The target is the hemerythrin domain-containing protein from Ramlibacter.

Target sequence: MPQQDAITLLDDDHKKVEQLFQDYEKESDRGRKDHIARTIFAELMVHTQIEEEIYYPAFRQKAKDKEALEDAKHEHQEAKQLIRQMESGGVQDAKMKELKKLIEHHVSDERETMFPESRQAGMDLDELGKRLAQRKHELMEHQTV
Starting binder, 63 residues: SEQDVSLASFIYRWMREQALEDGASEEEAERRGDGFARSILRDAFGLSDERVDEAMREALARQ

Predicted complex (target, then binder):
Amino acid sequence: MPQQDAITLLDDDHKKVEQLFQDYEKESDRGRKDHIARTIFAELMVHTQIEEEIYYPAFRQKAKDKEALEDAKHEHQEAKQLIRQMESGGVQDAKMKELKKLIEHHVSDERETMFPESRQAGMDLDELGKRLAQRKHELMEHQTV
Amino acid sequence: SEQDVSLASFIYRWMREQALEDGASEEEAERRGDGFARSILRDAFGLSDERVDEAMREALARQ
């Protein structure tokens, strides 16, 4: 497979999570809903980790919009807080809806602001894509099902 | 597998660190990290209880 650049890789993660939220809302079985929610948690934990380790530092070095970067980091912390609350208190539809809204806003901001600026700032998106893919593989690779 | 262990280690450390930042004791943070990692491996990735136990044993040994 051709190597994806950083933006394509990150946005594919976004699309996967968006589909999982839709799957969660369509599901009526409590056990299946819990399974989908925890898949969302894992995807978000890996996604936020590779952004914070690799993408955001590169963005900070090359791009100028520090406000967008700080907003994105704040949204990561809010998402992690919701995940922690559900770890201790259980998966709840209301908190999942809150997490979904937060993630939709976060994804929209990255697509509309940070991704275009990353291209305009001349970030080496192909090299970053390789680093992101390798790190994601290390964190997320699970035996095939 | 090594991928199972790598994932277990990541999830364990992530939750443990979050718990410590929230003021949990070291013991409580380790308990939450272990529980959360097992939950994710079983529920999100479909590992059997035996495979979860093995992955966590190896991940904790690396801490």

Every structure here is computed, and every effect on binding is a computational judgment, drawn from how a structure prediction model rates the interface; nothing is measured. Residues are the binder's unless marked as the target's.

The first round makes two substitutions in the starting design, Q3A in the loop before helix 1 and F45H in helix 2. The model gives the start no reliable placement on the target, so neither old residue has contacts to report. Comment attached to Q3A and F45H: predicted not to matter for binding. The start remains the incumbent. A3 now sits against target E141, while H45 holds no lasting contact. With no trusted starting pose, the contacts cannot explain the tie.

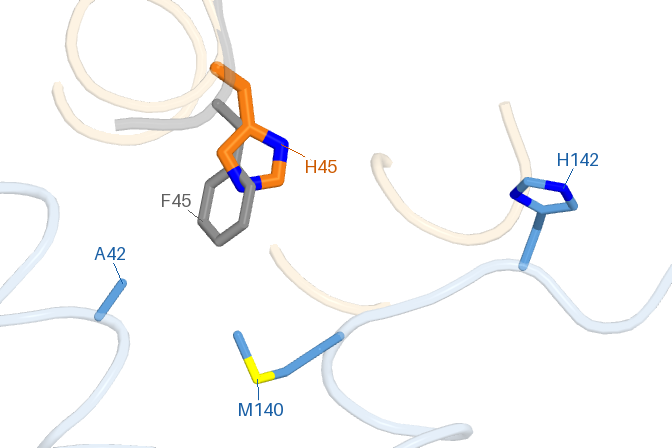
Close-up of F45H, with the old side chain gray, the new one orange, and target residues A42, M140 and H142 blue. Dashes in these pictures mark polar contacts in a single prediction; the text counts only contacts that most of the models share.

The next round returns to the start and changes helix 1 three times: D4Y, S6P and I11L. Again there are no trusted old contacts to compare. After these substitutions, the binder is predicted to show a large gain in affinity over the incumbent. All three are carried forward. A reliable pose appears, in which L11 rests on target M45, P6 lightly touches target E138 and L139, and Y4 has no stable partner. L11 against M45 is a plausible greasy match, but the round doesn't separate the three contributions.

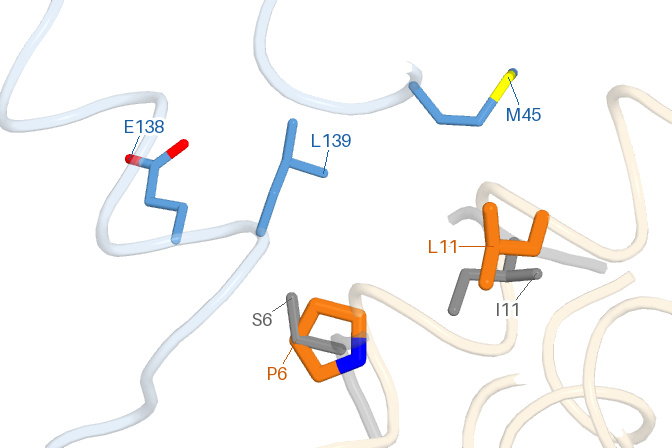
Close-up of S6P and I11L, with target residues M45, E138 and L139.

On this new incumbent, the round combines E2K, F10N and D22Y. E2 only grazes target H142; F10, in helix 1, covers target M45, Q49 and L139; D22, further along the helix, forms a salt bridge with target R84. Under E2K, F10N and D22Y, binding to the target is predicted to be worse, and the incumbent stays. The binder takes a different pose. N10 hydrogen-bonds to target E87 and to the backbone of target R38, but K2 and Y22 find no steady partners. Probably the new polar contacts don't repay the lost greasy contact and salt bridge, though the shares are unknown.

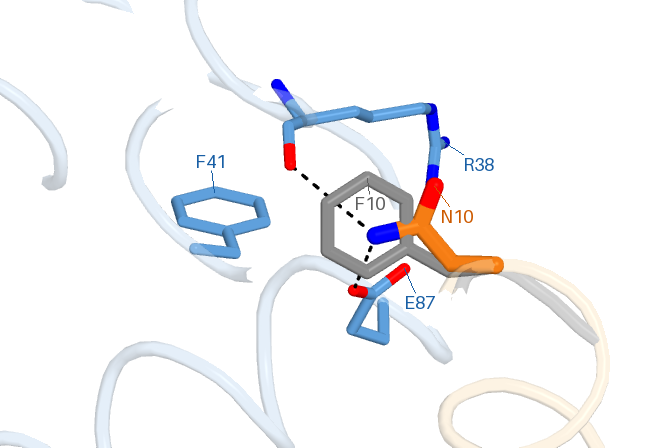
Close-up of F10N, the old binder laid onto the new pose, with target residues R38, F41 and E87.

Position 10 comes up again, with F10A alongside S39T in helix 2. F10 still covers target M45, Q49 and L139, and S39 hydrogen-bonds to target E87. Comment attached to F10A and S39T: predicted to hurt binding badly. Neither is kept. The pose shifts, A10 just brushes target R38 and E87, and T39 lies against target L139 without the old hydrogen bond. The small alanine likely leaves much of the aromatic ring's contact unfilled, but S39T may share the blame.

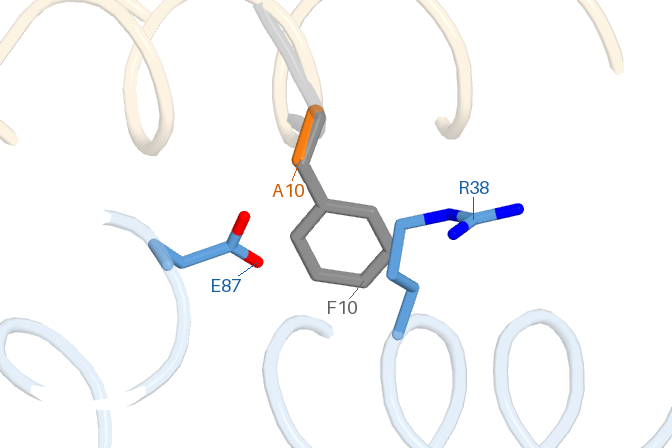
Close-up of F10A, the old binder laid onto the new pose, with target residues R38 and E87.

The following round tries Q3E, L11K and D22L. In the incumbent, Q3 touches target H142, L11 rests on target M45, and D22 pairs with target R84. After these substitutions, the binder is predicted to show a large loss in affinity relative to the incumbent, which stands. The model no longer places the binder with any confidence, so there are no new contacts to read. A charged lysine is a likely poor fit beside M45, and leucine cannot replace the D22 salt bridge; the round cannot rank these losses.

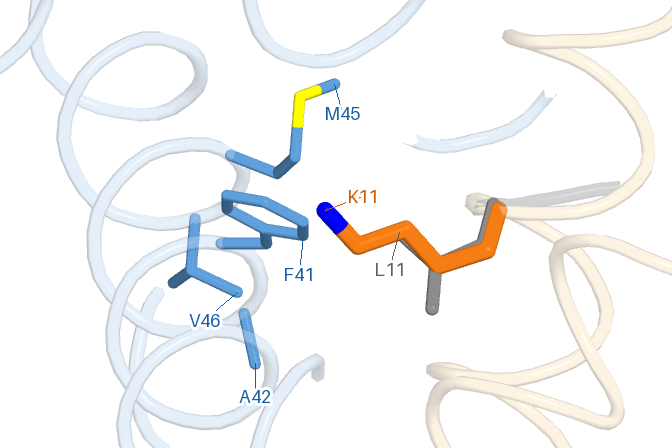
Close-up of L11K, the variant laid onto the earlier design's pose, with target residues F41, A42, M45 and V46.

Next come L7I in helix 1 and A44T in helix 2. L7 sits on target M140, and A44 fits against target R38 and T39. Under L7I and A44T, binding to the target is predicted to be far worse, so both are dropped. Yet I7 keeps M140, adds L139 and gains a backbone-to-backbone hydrogen bond there, while T44 hydrogen-bonds to target T39 and to the backbones of R38 and T39. Elsewhere, I40 loses target R38 and F41, and D43 loses its backbone hydrogen bond to target H35. Those losses may outweigh the local gains, perhaps because T44 is bulkier than alanine.

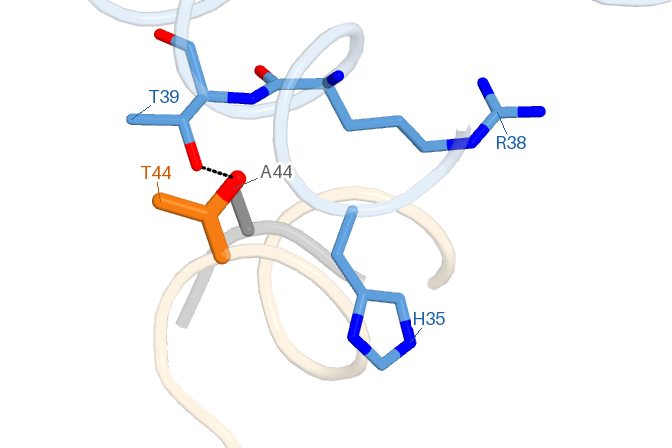
Close-up of A44T, with target residues H35, R38 and T39.

The round after that pairs Q3S with D43Y. Q3 touches target H142. D43, in helix 2, makes a salt bridge with target R38, lies against it, and hydrogen-bonds through its own backbone to target H35. Comment attached to Q3S and D43Y: predicted not to matter for binding. The incumbent is unchanged. Y43 keeps the backbone bond and the contact with R38 but gives up the salt bridge; S3 lightly meets target E141 and H142, and E2 picks up H142. The retained contacts may be enough to offset the lost charge pairing.

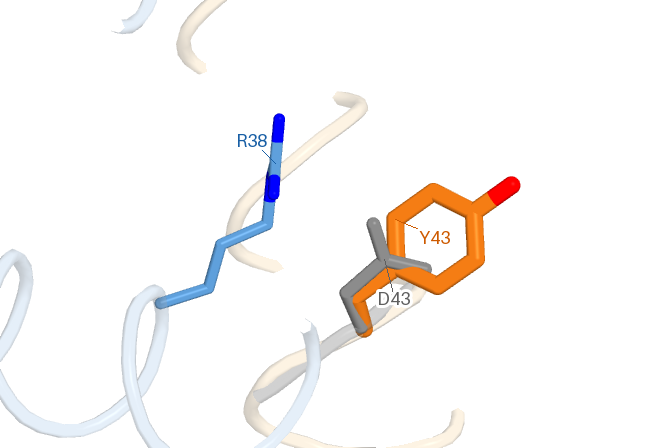
Close-up of D43Y, with target residue R38.

Now M15G in helix 1 joins A44F in helix 2. M15 lies along target R84 and E87; A44 nestles against target R38 and T39. After M15G and A44F, the binder is predicted to show a large loss in affinity relative to the incumbent, and neither is retained. No dependable pose survives. Glycine gives up the whole M15 side chain, while phenylalanine is probably too large for the place A44 occupies. Either could be responsible.

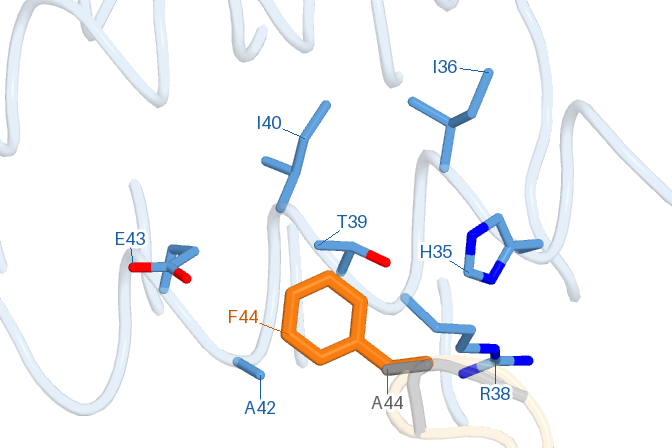
Close-up of A44F, the variant laid onto the earlier design's pose, with target residues H35, I36, R38, T39, I40, A42 and E43.

L7R and S39T follow. L7 rests on target M140, and S39 holds its hydrogen bond to target E87. Under L7R and S39T, binding to the target is predicted to be far worse; the incumbent holds. The model's placement of the binder is lost. Putting a charged arginine where leucine meets methionine is the likelier fault, but S39T is present too.

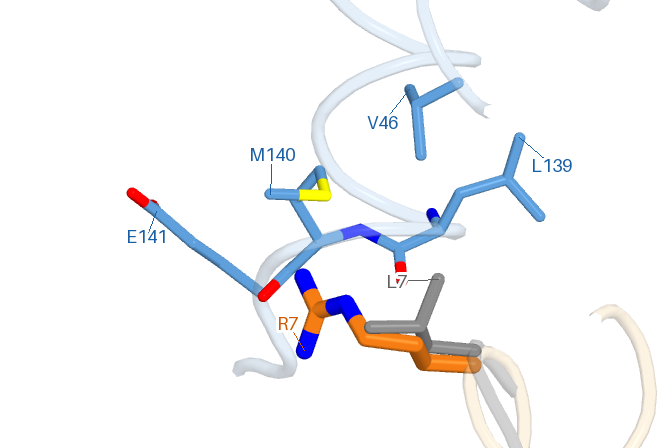
Close-up of L7R, the variant laid onto the earlier design's pose, with target residues V46, L139, M140 and E141.

F45H returns, this time with L11E. L11 lies on target M45 and F45, in helix 2, on target A42. Comment attached to L11E and F45H: predicted to hurt binding badly. Both are discarded, and no trustworthy pose remains. Both substitutions exchange a greasy side chain for a more polar one at a nonpolar neighbor, a likely mismatch, though their effects stay entangled.

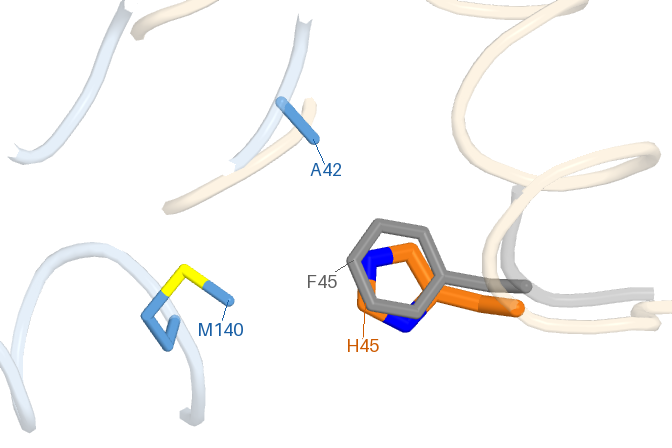
Close-up of F45H, with target residues A42 and M140.

The next round is F10Y with R32N. F10 covers target M45, Q49 and L139, while R32, in helix 2, sits near target R84, a like charge. After F10Y and R32N, the binder is predicted to show a gain in affinity over the incumbent. Both carry forward. Y10 keeps all three contacts and adds hydrogen bonds to Q49 and to the backbone of M45. N32 has no stable contact, F36 now reaches target M45, and A44 lets go of target T39. Removing the repulsion near R84 may help, as may the new hydrogen bonds; the pair is not resolved.

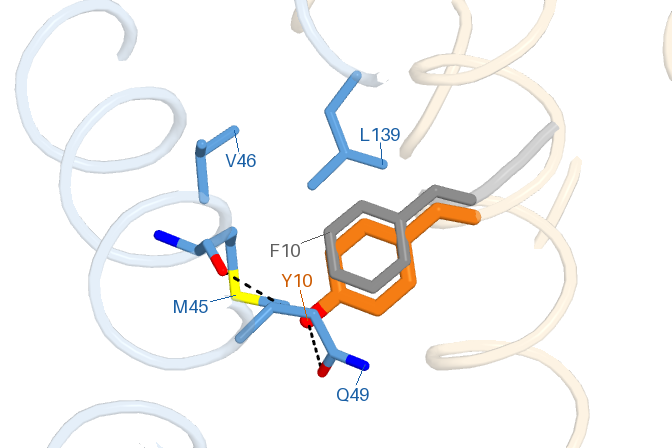
Close-up of F10Y, with target residues M45, V46, Q49 and L139.

Against this incumbent, three helix 1 substitutions go in together: L7Q, Y10N and L11H. L7 touches target M140 and shares a backbone-to-backbone hydrogen bond with target L139; Y10 has the contacts just described; L11 sits on target M45. Under L7Q, Y10N and L11H, binding to the target is predicted to be far worse, and the incumbent remains. There is no reliable pose to inspect. The likely cause is the loss of greasy surface at three neighboring contact points at once.

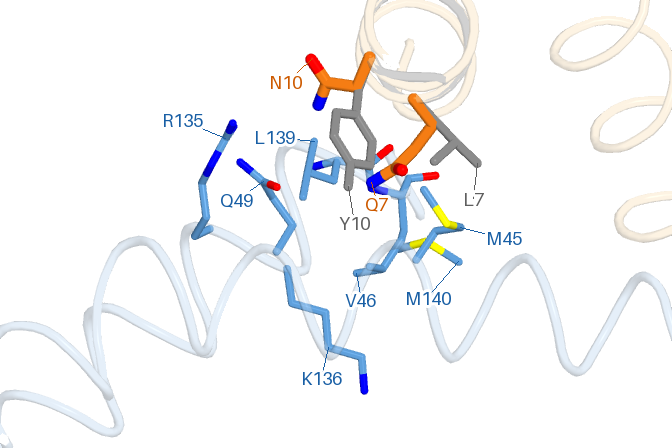
Close-up of Y10N and L7Q, the variant laid onto the earlier design's pose, with target residues M45, V46, Q49, R135, K136, L139 and M140.

P6W and D43M are next. P6 makes only slight contact with target E138 and L139, and D43 has its salt bridge to target R38 and backbone hydrogen bond to target H35. Comment attached to P6W and D43M: predicted to hurt binding badly. Neither is adopted. The binder moves to another pose, with W6 against target R32 and I36, and M43 against target A42, V46, M140 and Q143. These new contacts evidently don't make up for the old arrangement in the prediction, and they don't show which substitution drives the shift.

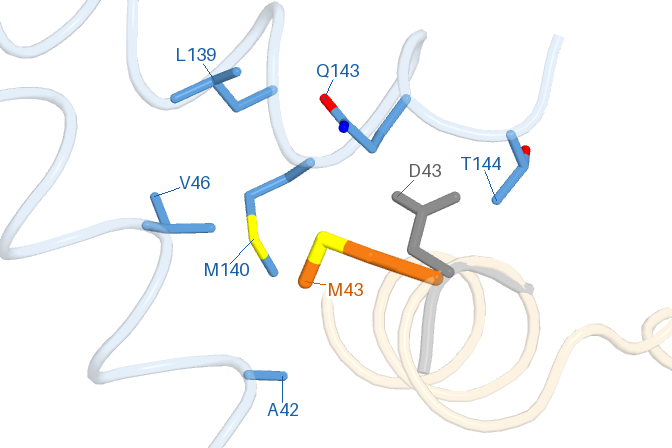
Close-up of D43M, the old binder laid onto the new pose, with target residues A42, V46, L139, M140, Q143 and T144.

Then Q3M and L11Q. Q3 now brushes only target Q143; L11 keeps its place on target M45. After Q3M and L11Q, the binder is predicted to show a large loss in affinity relative to the incumbent, which is kept. The confident pose disappears. Glutamine is polar where leucine met methionine, so L11Q is the likelier problem, although Q3M isn't cleared.

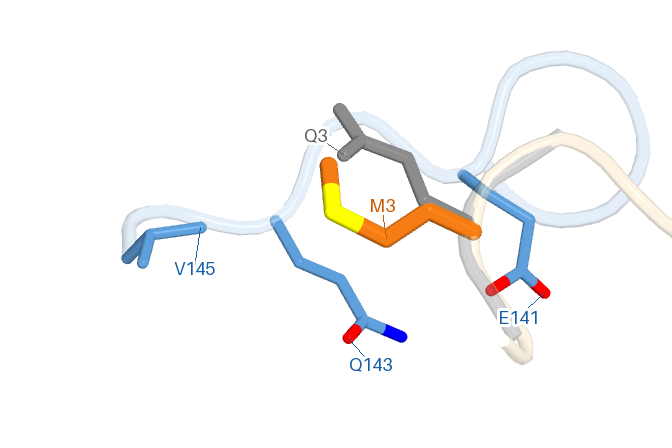
Close-up of Q3M, the variant laid onto the earlier design's pose, with target residues E141, Q143 and V145.

Two larger greasy side chains come next, L11F and A44L. L11 contacts target M45, and A44 contacts target R38. Under L11F and A44L, binding to the target is predicted to be far worse, so the incumbent stays. Once more no reliable placement results. Both substitutions preserve greasy character, so size or shape is the probable trouble, at one position or both.

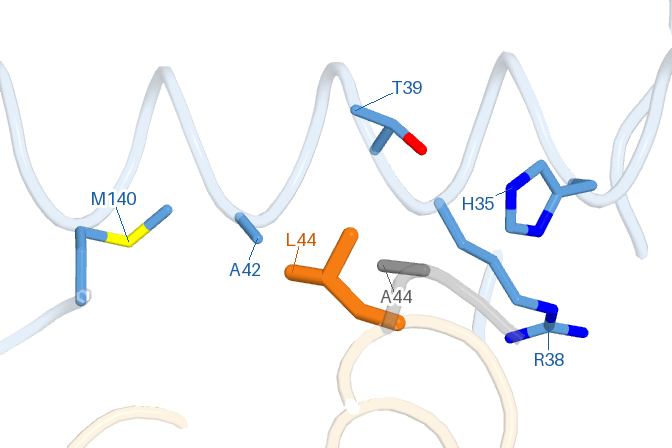
Close-up of A44L, with target residues H35, R38, T39, A42 and M140.

The next round sets Q3R beside M15D and Q18W in helix 1. Q3 brushes target Q143, M15 lies on target R84, and Q18 touches R84 while hydrogen-bonding to target Q81. Comment attached to Q3R, M15D and Q18W: predicted to hurt binding. None is kept. R3 lightly touches target M140, E141 and H142; D15 forms a salt bridge with R84 but sits near the like charge of target E87; W18 spreads over target K80, Q81 and R84. Elsewhere, F36 loses target M45 and S39 loses its hydrogen bond to E87. Those losses, with the D15–E87 repulsion, may outweigh the gains.

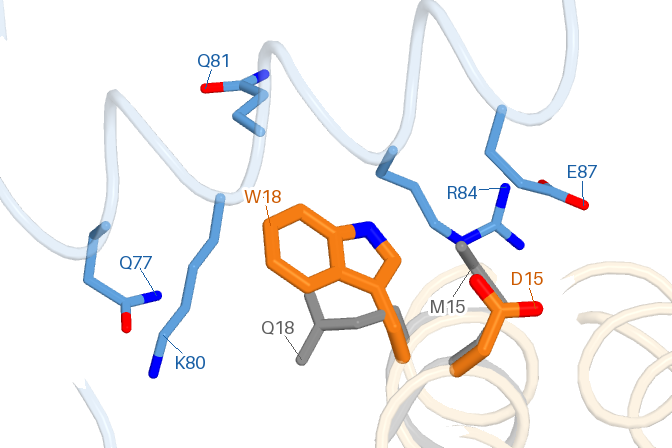
Close-up of Q18W and M15D, with target residues Q77, K80, Q81, R84 and E87.

Last come Y10F and A19V, both in helix 1. Y10 covers target M45, Q49 and L139 and hydrogen-bonds to Q49 and the M45 backbone; A19 only skims target R84. After Y10F and A19V, the binder is predicted to show a gain in affinity over the incumbent, and both are carried forward. F10 keeps the three contacts without the hydrogen bonds, and V19 still only skims R84. The listed contacts don't explain the gain.

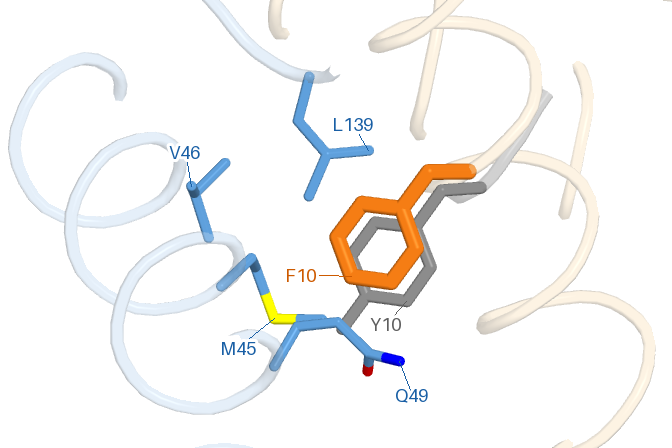
Close-up of Y10F, with target residues M45, V46, Q49 and L139.

This last design is the overall best, predicted to bind far better than the start. It carries D4Y, S6P, I11L, A19V and R32N, with F10 back to its original identity.

Final binder: SEQYVPLASFLYRWMREQVLEDGASEEEAERNGDGFARSILRDAFGLSDERVDEAMREALARQ

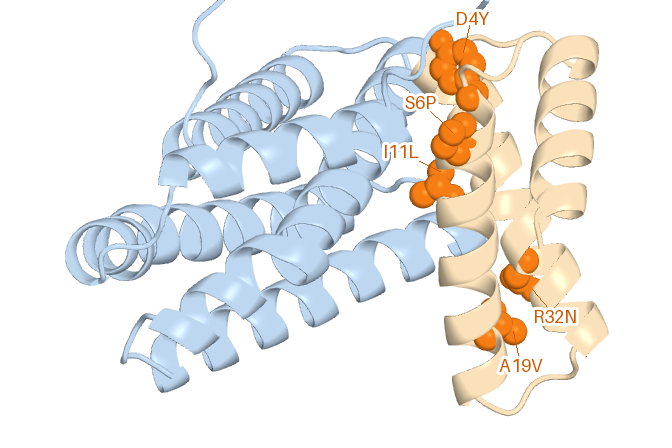
The whole final complex, target pale blue and binder pale orange, with the side chains that differ from the start as orange spheres.

What the predictions favor is a greasy helix 1 face on target M45, L139 and M140. Position 10 wants an aromatic ring: F and Y both appear in improved designs, while N and A appear only in losing ones. Positions 7 and 11 favor leucine. Every replacement tried in the posed design, polar, charged or merely reshaped, falls in a losing round, though always with company.

Helix 2 wants a small residue at 44, beside target R38 and T39, since T, F and L all coincide with large losses. S39, hydrogen-bonded to target R38 and E87 in the final model, is best left alone; F45 suits target A42, though its replacement is never tested by itself in a posed design. D43 is less strict: Y is tolerated, while M accompanies a changed pose.

Near target R84, the predictions favor D22 for its salt bridge and M15 for its contact, and an uncharged residue at 32 over a positive one. Position 3 looks forgiving, as A and S cost nothing noticeable. The things to avoid are polar or charged side chains against the methionines, bulk at 44, and trusting a new hydrogen bond or salt bridge to pay for lost contacts elsewhere. Because the substitutions came in groups, these remain leanings to test one at a time.